Biochemist: The target is a glyoxalase, with this sequence: MPRPSHFEMPVDDPARAESFYRDVFGWTVQSFDGAPSYYGMVTTGPDSEPGINGGFFKRSADSVTSVTVSVESIEETLEKITAAGGSVVLGKSPIPSMGWFATCKDTEGNTFGLFTEDTAAG

The starting design is an antibody Fv: VH: QVQLVESGGGVVQPGRSLRLSCAASGFTFKKYPMHWVRQAPGKGLEWVAVIQAGTGKTYSVDSVKGRFTISRDNSKNTLFLQMNSLRAEDTAVYYCAKTWFMFRQRPVIDVWGQGTTVTVSS VL: QSVLTQPPSVSAAPGQKVTISCSGSSSNIGAGGASWYQQLPGTAPKLLIYDNNVRPSGIPDRFSGSKSGTSTTLGITGLQTGDEADYYCGTVDNSLGTAVFGGGTKLTVL

This is the structural model for those sequences.
């Protein structure tokens, strides 16, 4: 069953945001040195407990917090989304060694993501 | 800090072979696709080849297919370009370059090396 | 033959604004993220803009990017003599990871 499995949250000050969520909820963040822009991989708890992990990314003008739905096939899901009145913002794209993602809008204008796990992606 | 340092360029006669190397540091080399891009004297950038991170699949521009082979050694953080059957039109500065991407962002070539010069002449 | 089309040159005076256009197709600029690179004389290209309009850390806000359909535009305000360089647009295929570039635009600051 396709379910939300990830969130993406914009931040203005990565260190401040990391401190806030660590101090309030105990979240941990791992970011990358040498990246062209900040991205923090957020762990909200152990995989053995209910919950989802997420990411922090640097805010741009149109940035919103969004959820990512795990699906078996990006291509098949994009066809269903379009047929149901949604739209594709970012088509199927790799996250190397993790899988494939896409970004869509629903009929209400909300942005959401799709992800398919595939360690061969990239 | 991300660094890419190319080596192995030189002057060779047509029909000969040359092997370029690119030493990478400052990032987790094995996670990112890597490219070779060339620039002939006084000309623009021409993409030559890419090697994917996960699958290790390679793609190259048609003009070098069958002659050039891109490869990587993840244990040594090194990218290679084996250039066989060199032609005068292969004369260029050859740049090593890395791909960057994360959730919600499209892939991009984000860091380039300084380049190594290959001259093919009689 | 570059896949992406750019004007061969542009010029403007210091302090002025310039835009550099780049035309592609639905399969490259339309589908992928547009990027822009600065190449100062005798140096390697440097990333200025990616994902259509995102500036890497350390790039001044007088550099901007936009995308409309299958075209992308680099904007530079407050021109400085140090901006004199070649500028290339490019994109990376989302699935294959292959890349294409424009033919380059020489910016002269008069």
């Amino acid at each position: 069953m396709p379910r939300p499995s990830h969130f993406e949250m914009p931040v203005d000050d990565p260190a401040r945001a990391e401190s806030f969520y660590r101090d309030v909820f105990g979240w941990t963040v791992q970011s990358f040195d040498g990246a062209p822009s900040y991205y923090g991989m957020v762990t909200t708890g152990p995989d053995s407990e209910p919950g989802i992990n997420g990411g922090f990314f640097k805010r741009s003008a149109d940035s919103v917090t969004s959820v990512t739905v795990s699906v078996e096939s990006i291509e098949e899901t994009l066809e269903k989304i379009t047929a149901a009145g949604g739209s594709v913002v970012l088509g199927k794209s790799p996250i190397p060694s993790m899988g494939w993602f896409a970004t869509c809008k629903d009929t209400e204008g909300n942005t959401f993501g799709l992800f398919t796990e595939d360690t061969a992606a990239g | 800090q991300v660094q890419l340092v190319e080596s192995g360029g030189g002057v060779v006669q047509p029909g000969r072979s040359l092997r370029l190397s690119c030493a990478a540091s400052g990032f987790t080399f094995k996670k990112y696709p890597m490219h070779w891009v060339r620039q002939a004297p006084g000309k623009g950038l021409e993409w030559v080849a890419v090697i994917q991170a996960g699958t290790g699949k390679t793609y190259s521009v048609d003009s070098v297919k069958g002659r050039f082979t891109i490869s990587r050694d993840n244990s040594k953080n090194t990218l290679f370009l084996q250039m066989n059957s060199l032609r005068a039109e292969d004369t260029a500065v050859y740049y090593c370059a890395k791909t960057w991407f994360m959730f919600r962002q499209r892939p991009v070539i984000d860091v380039w090396g300084q380049g190594t010069t290959v001259t093919v002449s009689s | 033959q570059s896949v992406l089309t750019q004007p061969p040159s542009v010029s403007a005076a210091p302090g002025q604004k310039v835009t550099i256009s780049c035309s592609g197709s639905s399969s490259n600029i339309g589908a992928g993220g547009a990027s822009w690179y600065q190449q100062l004389p005798g140096t390697a290209p440097k990333l200025l803009i990616y994902d259509n309009n995102v500036r890497p850390s350390g790039i001044p806000d007088r550099f901007s990017g936009s995308k409309s359909g299958t075209s992308t535009t680099l904007g530079i305000t407050g021109l400085q003599t140090g901006d004199e360089a070649d500028y290339y647009c490019g994109t990376v295929d989302n699935s294959l990871g292959t890349a294409v570039f424009g033919g380059g635009t020489k910016l002269t600051v008069l």

How does it sit on the target?

Structural biologist: Mostly through CDR-H3. Numbering sequentially along the heavy chain (HC) and light chain (LC), HC F103 reaches in among target Y39, I95, M98 and F115, while HC W100 and CDR-L2 meet the target loop around P36. All structures and binding effects here are computed, not measured.

Biochemist: Call the best design so far the parent. If I introduce HC F103H, does binding go down?

Structural biologist: Yes, it's predicted to drop, so the parent stays. The phenylalanine contacts that largely hydrophobic cluster, plus target H6 and E8. With histidine, the model can't place the binder reliably. A polar ring probably suits those surroundings poorly.

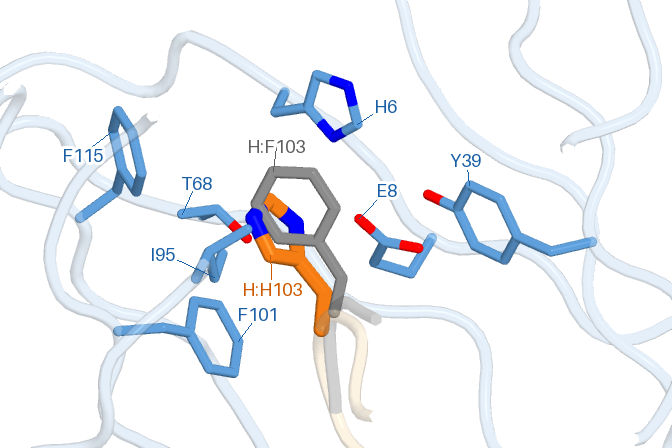
HC F103H near target Y39, I95 and F115, with the old side chain gray, the new one orange and target residues blue. Only one of the repeated predictions is pictured each time, with dashes for its possible hydrogen bonds; the text follows the consensus of the predictions, so the two can differ.

Biochemist: Is it true that HC Q52W would leave binding unaffected?

Structural biologist: No, predicted binding rises, and this becomes the parent. In CDR-H2, glutamine reaches only target G122, whereas tryptophan also lies against P94. A broad aromatic face is a plausible partner for proline. Elsewhere, HC Y32, P33 and W100 pick up target P96, G122 and G34, respectively.

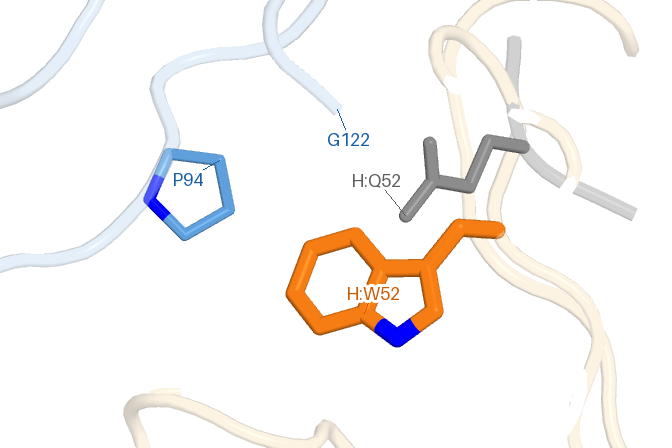
HC Q52W with target P94 and G122.

Biochemist: Is binding lost with HC F103V?

Structural biologist: No, it's predicted to be roughly preserved, and the parent stays. Valine keeps target E8, Y39, I95 and F101 but falls short of M98 and F115, while neighbouring contacts shift both ways. Set beside histidine, that suggests hydrophobicity matters more here than having a ring.

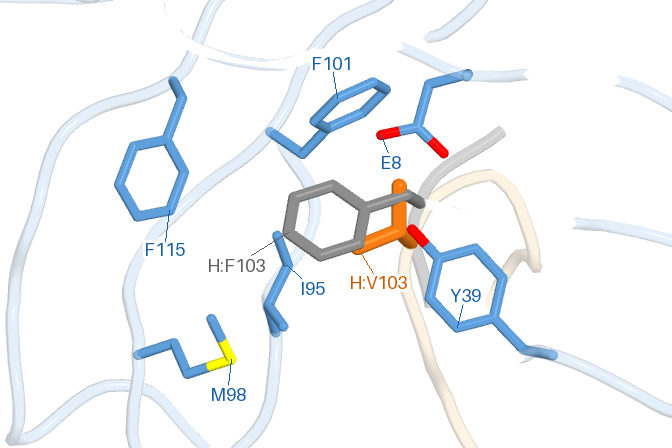
HC F103V with target E8, Y39, I95, M98, F101 and F115.

Biochemist: What's your verdict on HC W52Q/LC R55Q: a help, a hindrance, or neither?

Structural biologist: A predicted hindrance, so neither edit is kept. HC Q52 loses target P94 and only grazes G122, and the contacts gained by HC Y32 and P33 disappear. In CDR-L2, LC Q55 makes a backbone hydrogen bond to target S37, which arginine hardly reaches. Losing tryptophan is the likelier cause, given its earlier effect alone.

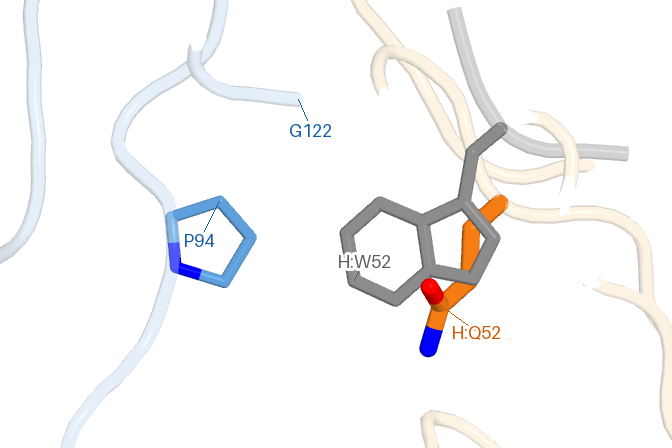
HC W52Q with target P94 and G122.

Biochemist: So if I introduce HC Y32S/LC N53S, does binding go down?

Structural biologist: No, it holds about steady in the prediction, leaving the parent unchanged. In CDR-H1, HC S32 gives up tyrosine's contact with target P96 and its hydrogen bond to the D33 backbone. LC S53 bonds to the backbone of target A61, where asparagine only brushes S60 and A61. The loss and gain may cancel, or both may be minor.

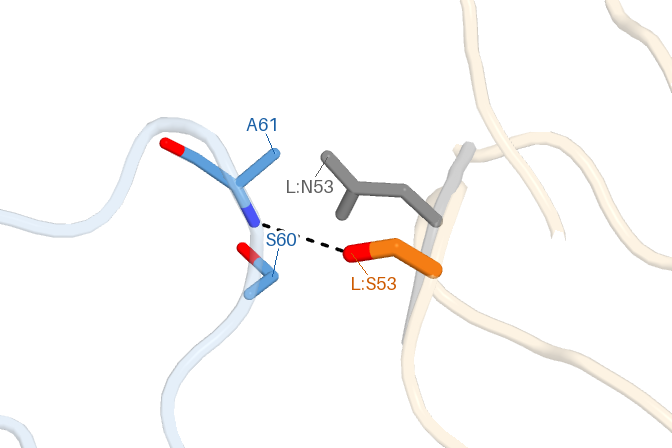
LC N53S with target S60 and A61.

Biochemist: Would HC W100H leave binding unaffected?

Structural biologist: No, binding is expected to drop, so tryptophan stays. It covers target F32, G34, A35 and P36, a mostly nonpolar stretch of loop. Histidine may be too small or polar for that surface, though there's no dependable structure of the variant to inspect.

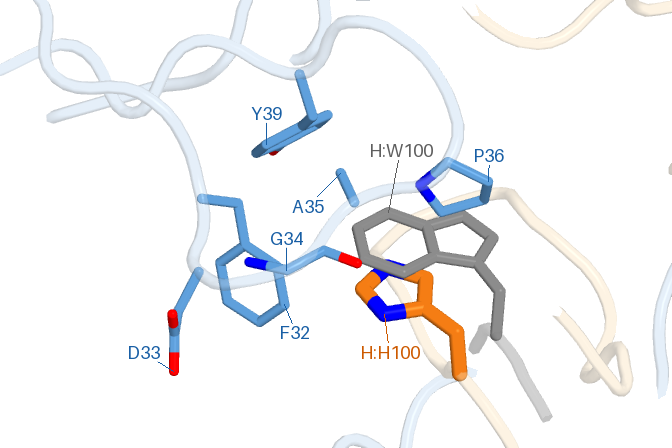
HC W100H with the target loop from F32 to P36, and Y39.

Biochemist: Is binding lost with HC W52Y/HC F103H?

Structural biologist: Yes, predicted binding declines sharply, and the pair is discarded. It replaces both the tryptophan against target P94 and G122 and the phenylalanine in the hydrophobic pocket, and the new contacts are uncertain. Histidine is already unfavorable alone, but this step doesn't isolate tyrosine's share.

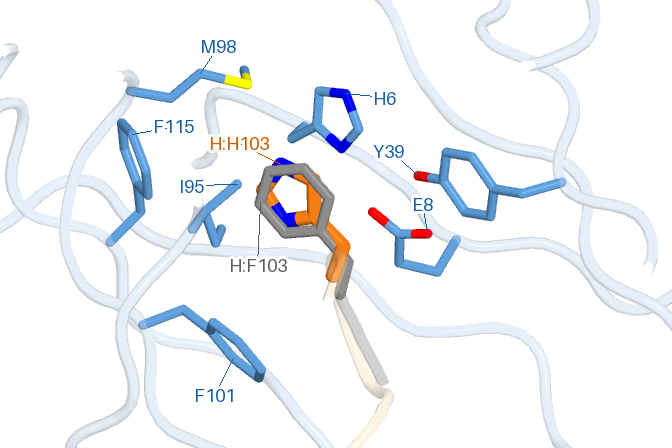
HC F103H with target H6, E8, Y39, I95, M98, F101 and F115.

Biochemist: Is HC W52L a help, a hindrance, or neither?

Structural biologist: Neither, really, as modelled, so the parent keeps tryptophan. Leucine holds target G122 but loses P94, and HC G54 loses its backbone hydrogen bond with G122, while HC V2 gains target G34. So the P94 contact looks dispensable in this parent, and tryptophan's advantage over glutamine may owe more to hydrophobicity.

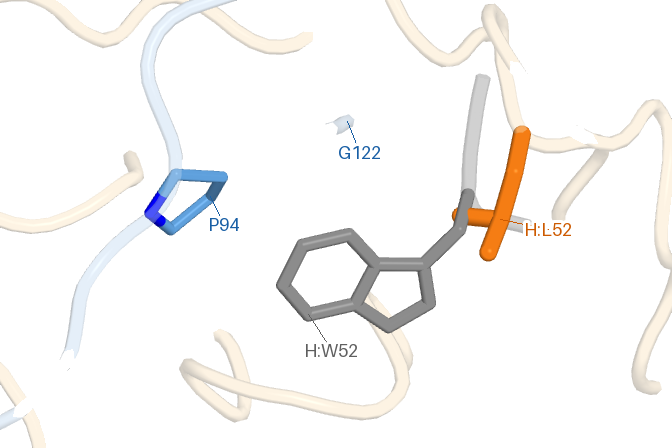
HC W52L with target P94 and G122.

Biochemist: If I introduce LC S57G, does binding go down?

Structural biologist: Yes, computed binding drops, and serine stays. Both residues make a backbone hydrogen bond with target P36, but only serine also bonds to the S37 backbone. Losing that hydroxyl, and perhaps loosening CDR-L2, apparently outweighs a new salt bridge between HC R106 and target D62.

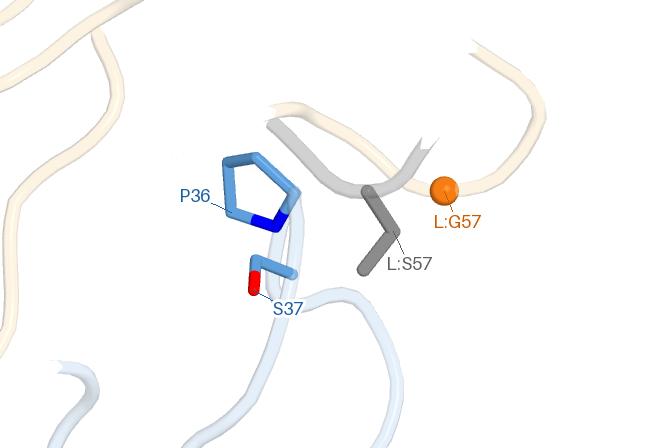
LC S57G with target P36 and S37.

Biochemist: Is it true that HC F101R/LC R55S would leave binding unaffected?

Structural biologist: No, it's predicted to rise, and both edits enter the parent. HC F101 rests against target S93, P94 and P96. Arginine lies along I95 and P96 and hydrogen-bonds to S93, plausibly suiting a nonpolar patch with a polar edge. HC W100 and M102 also gain target Y39 and M98, respectively, though CDR-H1 loses some contact. LC position 55 only skims target S37 either way, so the contacts point toward arginine, but this step can't separate the edits.

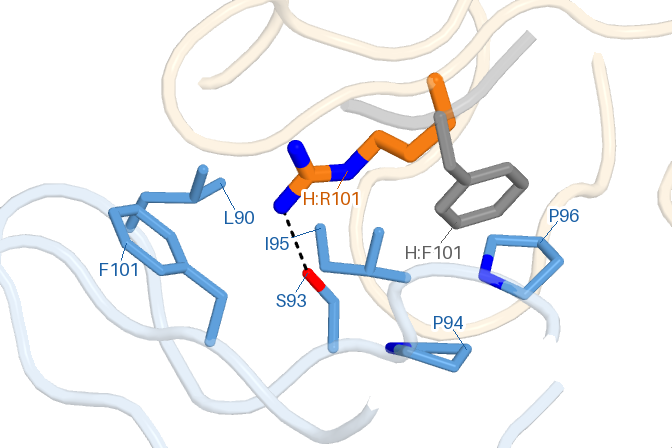
HC F101R with target S93, P94, I95 and P96.

Biochemist: Is binding lost with HC A53L?

Structural biologist: No, the prediction is a gain, making this the parent. Alanine scarcely reaches target G122, while leucine extends from CDR-H2 onto P96 and S97. HC W52 now meets target P96 too, and HC R101 bonds to the target P94 backbone. Fuller coverage of this proline-rich segment seems to outweigh the backbone hydrogen bonds that HC G54 and T55 lose with target G122.

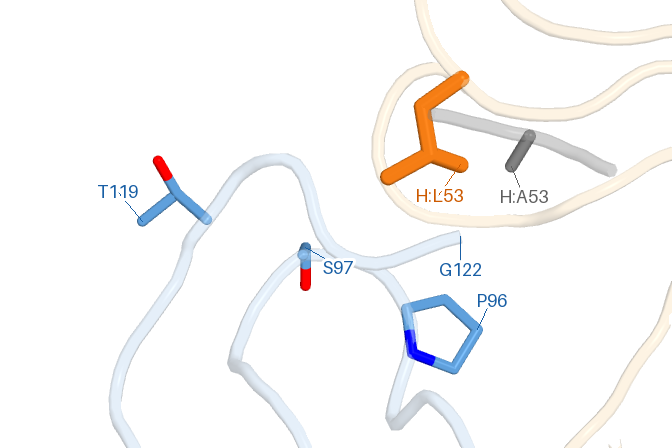
HC A53L with target P96, S97, T119 and G122.

Biochemist: Could you give me your verdict on HC W52L/LC S55D?

Structural biologist: A large predicted hindrance, so the parent stands. Leucine keeps target G122 but loses P94 and P96. LC D55 just grazes target S37, where serine has no consistent contact. Since leucine is tolerated earlier, either tryptophan matters more now that it reaches P96, or aspartate carries a cost the contacts don't show. Both could be true.

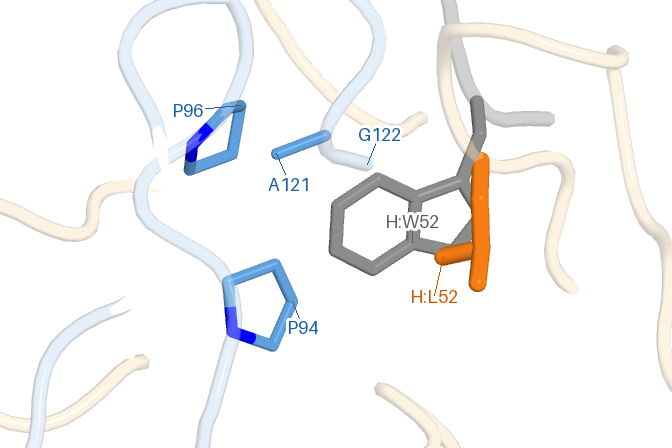
HC W52L with target P94, P96, A121 and G122.

Biochemist: So if I introduce LC V54E/LC P56L, does binding go down?

Structural biologist: Yes, it drops in the model, and neither edit carries forward. Glutamate hydrogen-bonds to target S60, where valine only brushes K58 and S60. Leucine keeps proline's contact with target P36, but HC D110 loses its own. Proline may help shape CDR-L2, although either edit could be responsible.

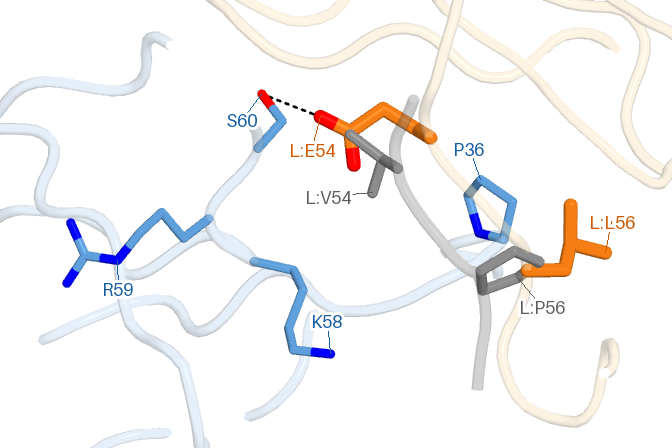
LC V54E/LC P56L with target P36, K58, R59 and S60.

Biochemist: Would HC D110R leave binding unaffected?

Structural biologist: No, predicted binding falls steeply, so aspartate stays. Both residues touch target P36 from the base of CDR-H3, so the local contact doesn't explain it. Farther away, HC T28 loses its hydrogen bond to target D33, and HC W52 and L53 lose target P96 and S97, respectively. The added bulk or reversed charge may shift how the Fv sits.

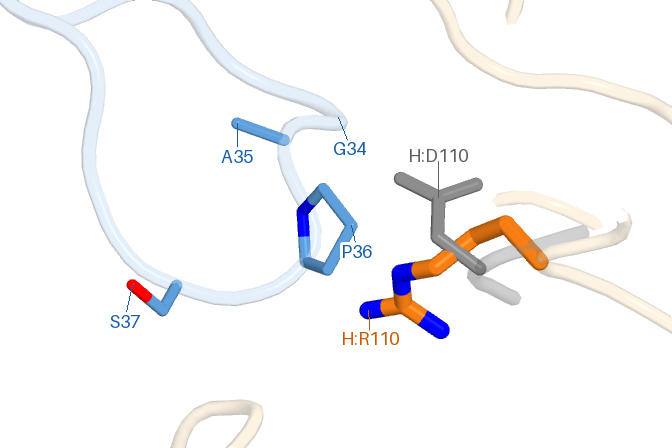
HC D110R with target G34, A35, P36 and S37.

Biochemist: Which design comes out best overall?

Structural biologist: The one carrying HC Q52W/HC A53L/HC F101R/LC R55S. It's predicted to bind far better than the start, with a confidently modelled interface. Its sequence is: VH: QVQLVESGGGVVQPGRSLRLSCAASGFTFKKYPMHWVRQAPGKGLEWVAVIWLGTGKTYSVDSVKGRFTISRDNSKNTLFLQMNSLRAEDTAVYYCAKTWRMFRQRPVIDVWGQGTTVTVSS VL: QSVLTQPPSVSAAPGQKVTISCSGSSSNIGAGGASWYQQLPGTAPKLLIYDNNVSPSGIPDRFSGSKSGTSTTLGITGLQTGDEADYYCGTVDNSLGTAVFGGGTKLTVL

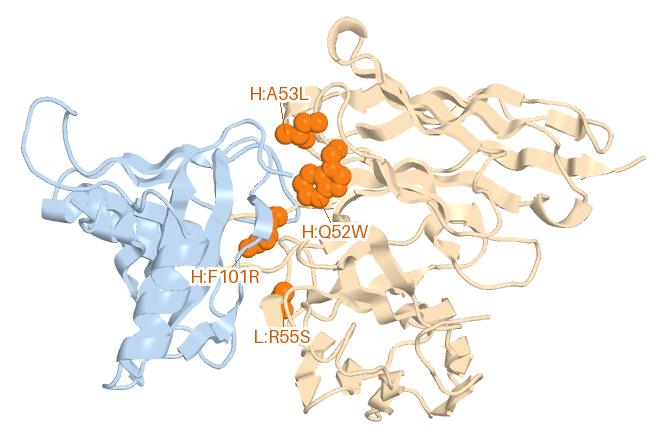
The whole final complex, with the target pale blue, the binder pale orange and side chains that differ from the start as orange spheres.

Biochemist: So what does this target want from a binder?

Structural biologist: The predictions favor a hydrophobic residue at HC 103, either phenylalanine or valine, in the pocket beside target Y39. They also favor covering target S93 to S97 with tryptophan at HC 52, leucine at HC 53 and probably arginine at HC 101, whose benefit is seen only alongside LC R55S. Along the target loop from F32 to S37, they prefer the large ring of HC W100, the hydroxyl of LC S57 and aspartate at HC 110.

They disfavor histidine at HC 100 or 103, glutamine at HC 52, glycine at LC 57 and especially arginine at HC 110. Acidic edits in CDR-L2 are suspect, though they appear only in pairs. A new hydrogen bond or salt bridge is no guarantee of better predicted binding when existing contacts are lost along the way.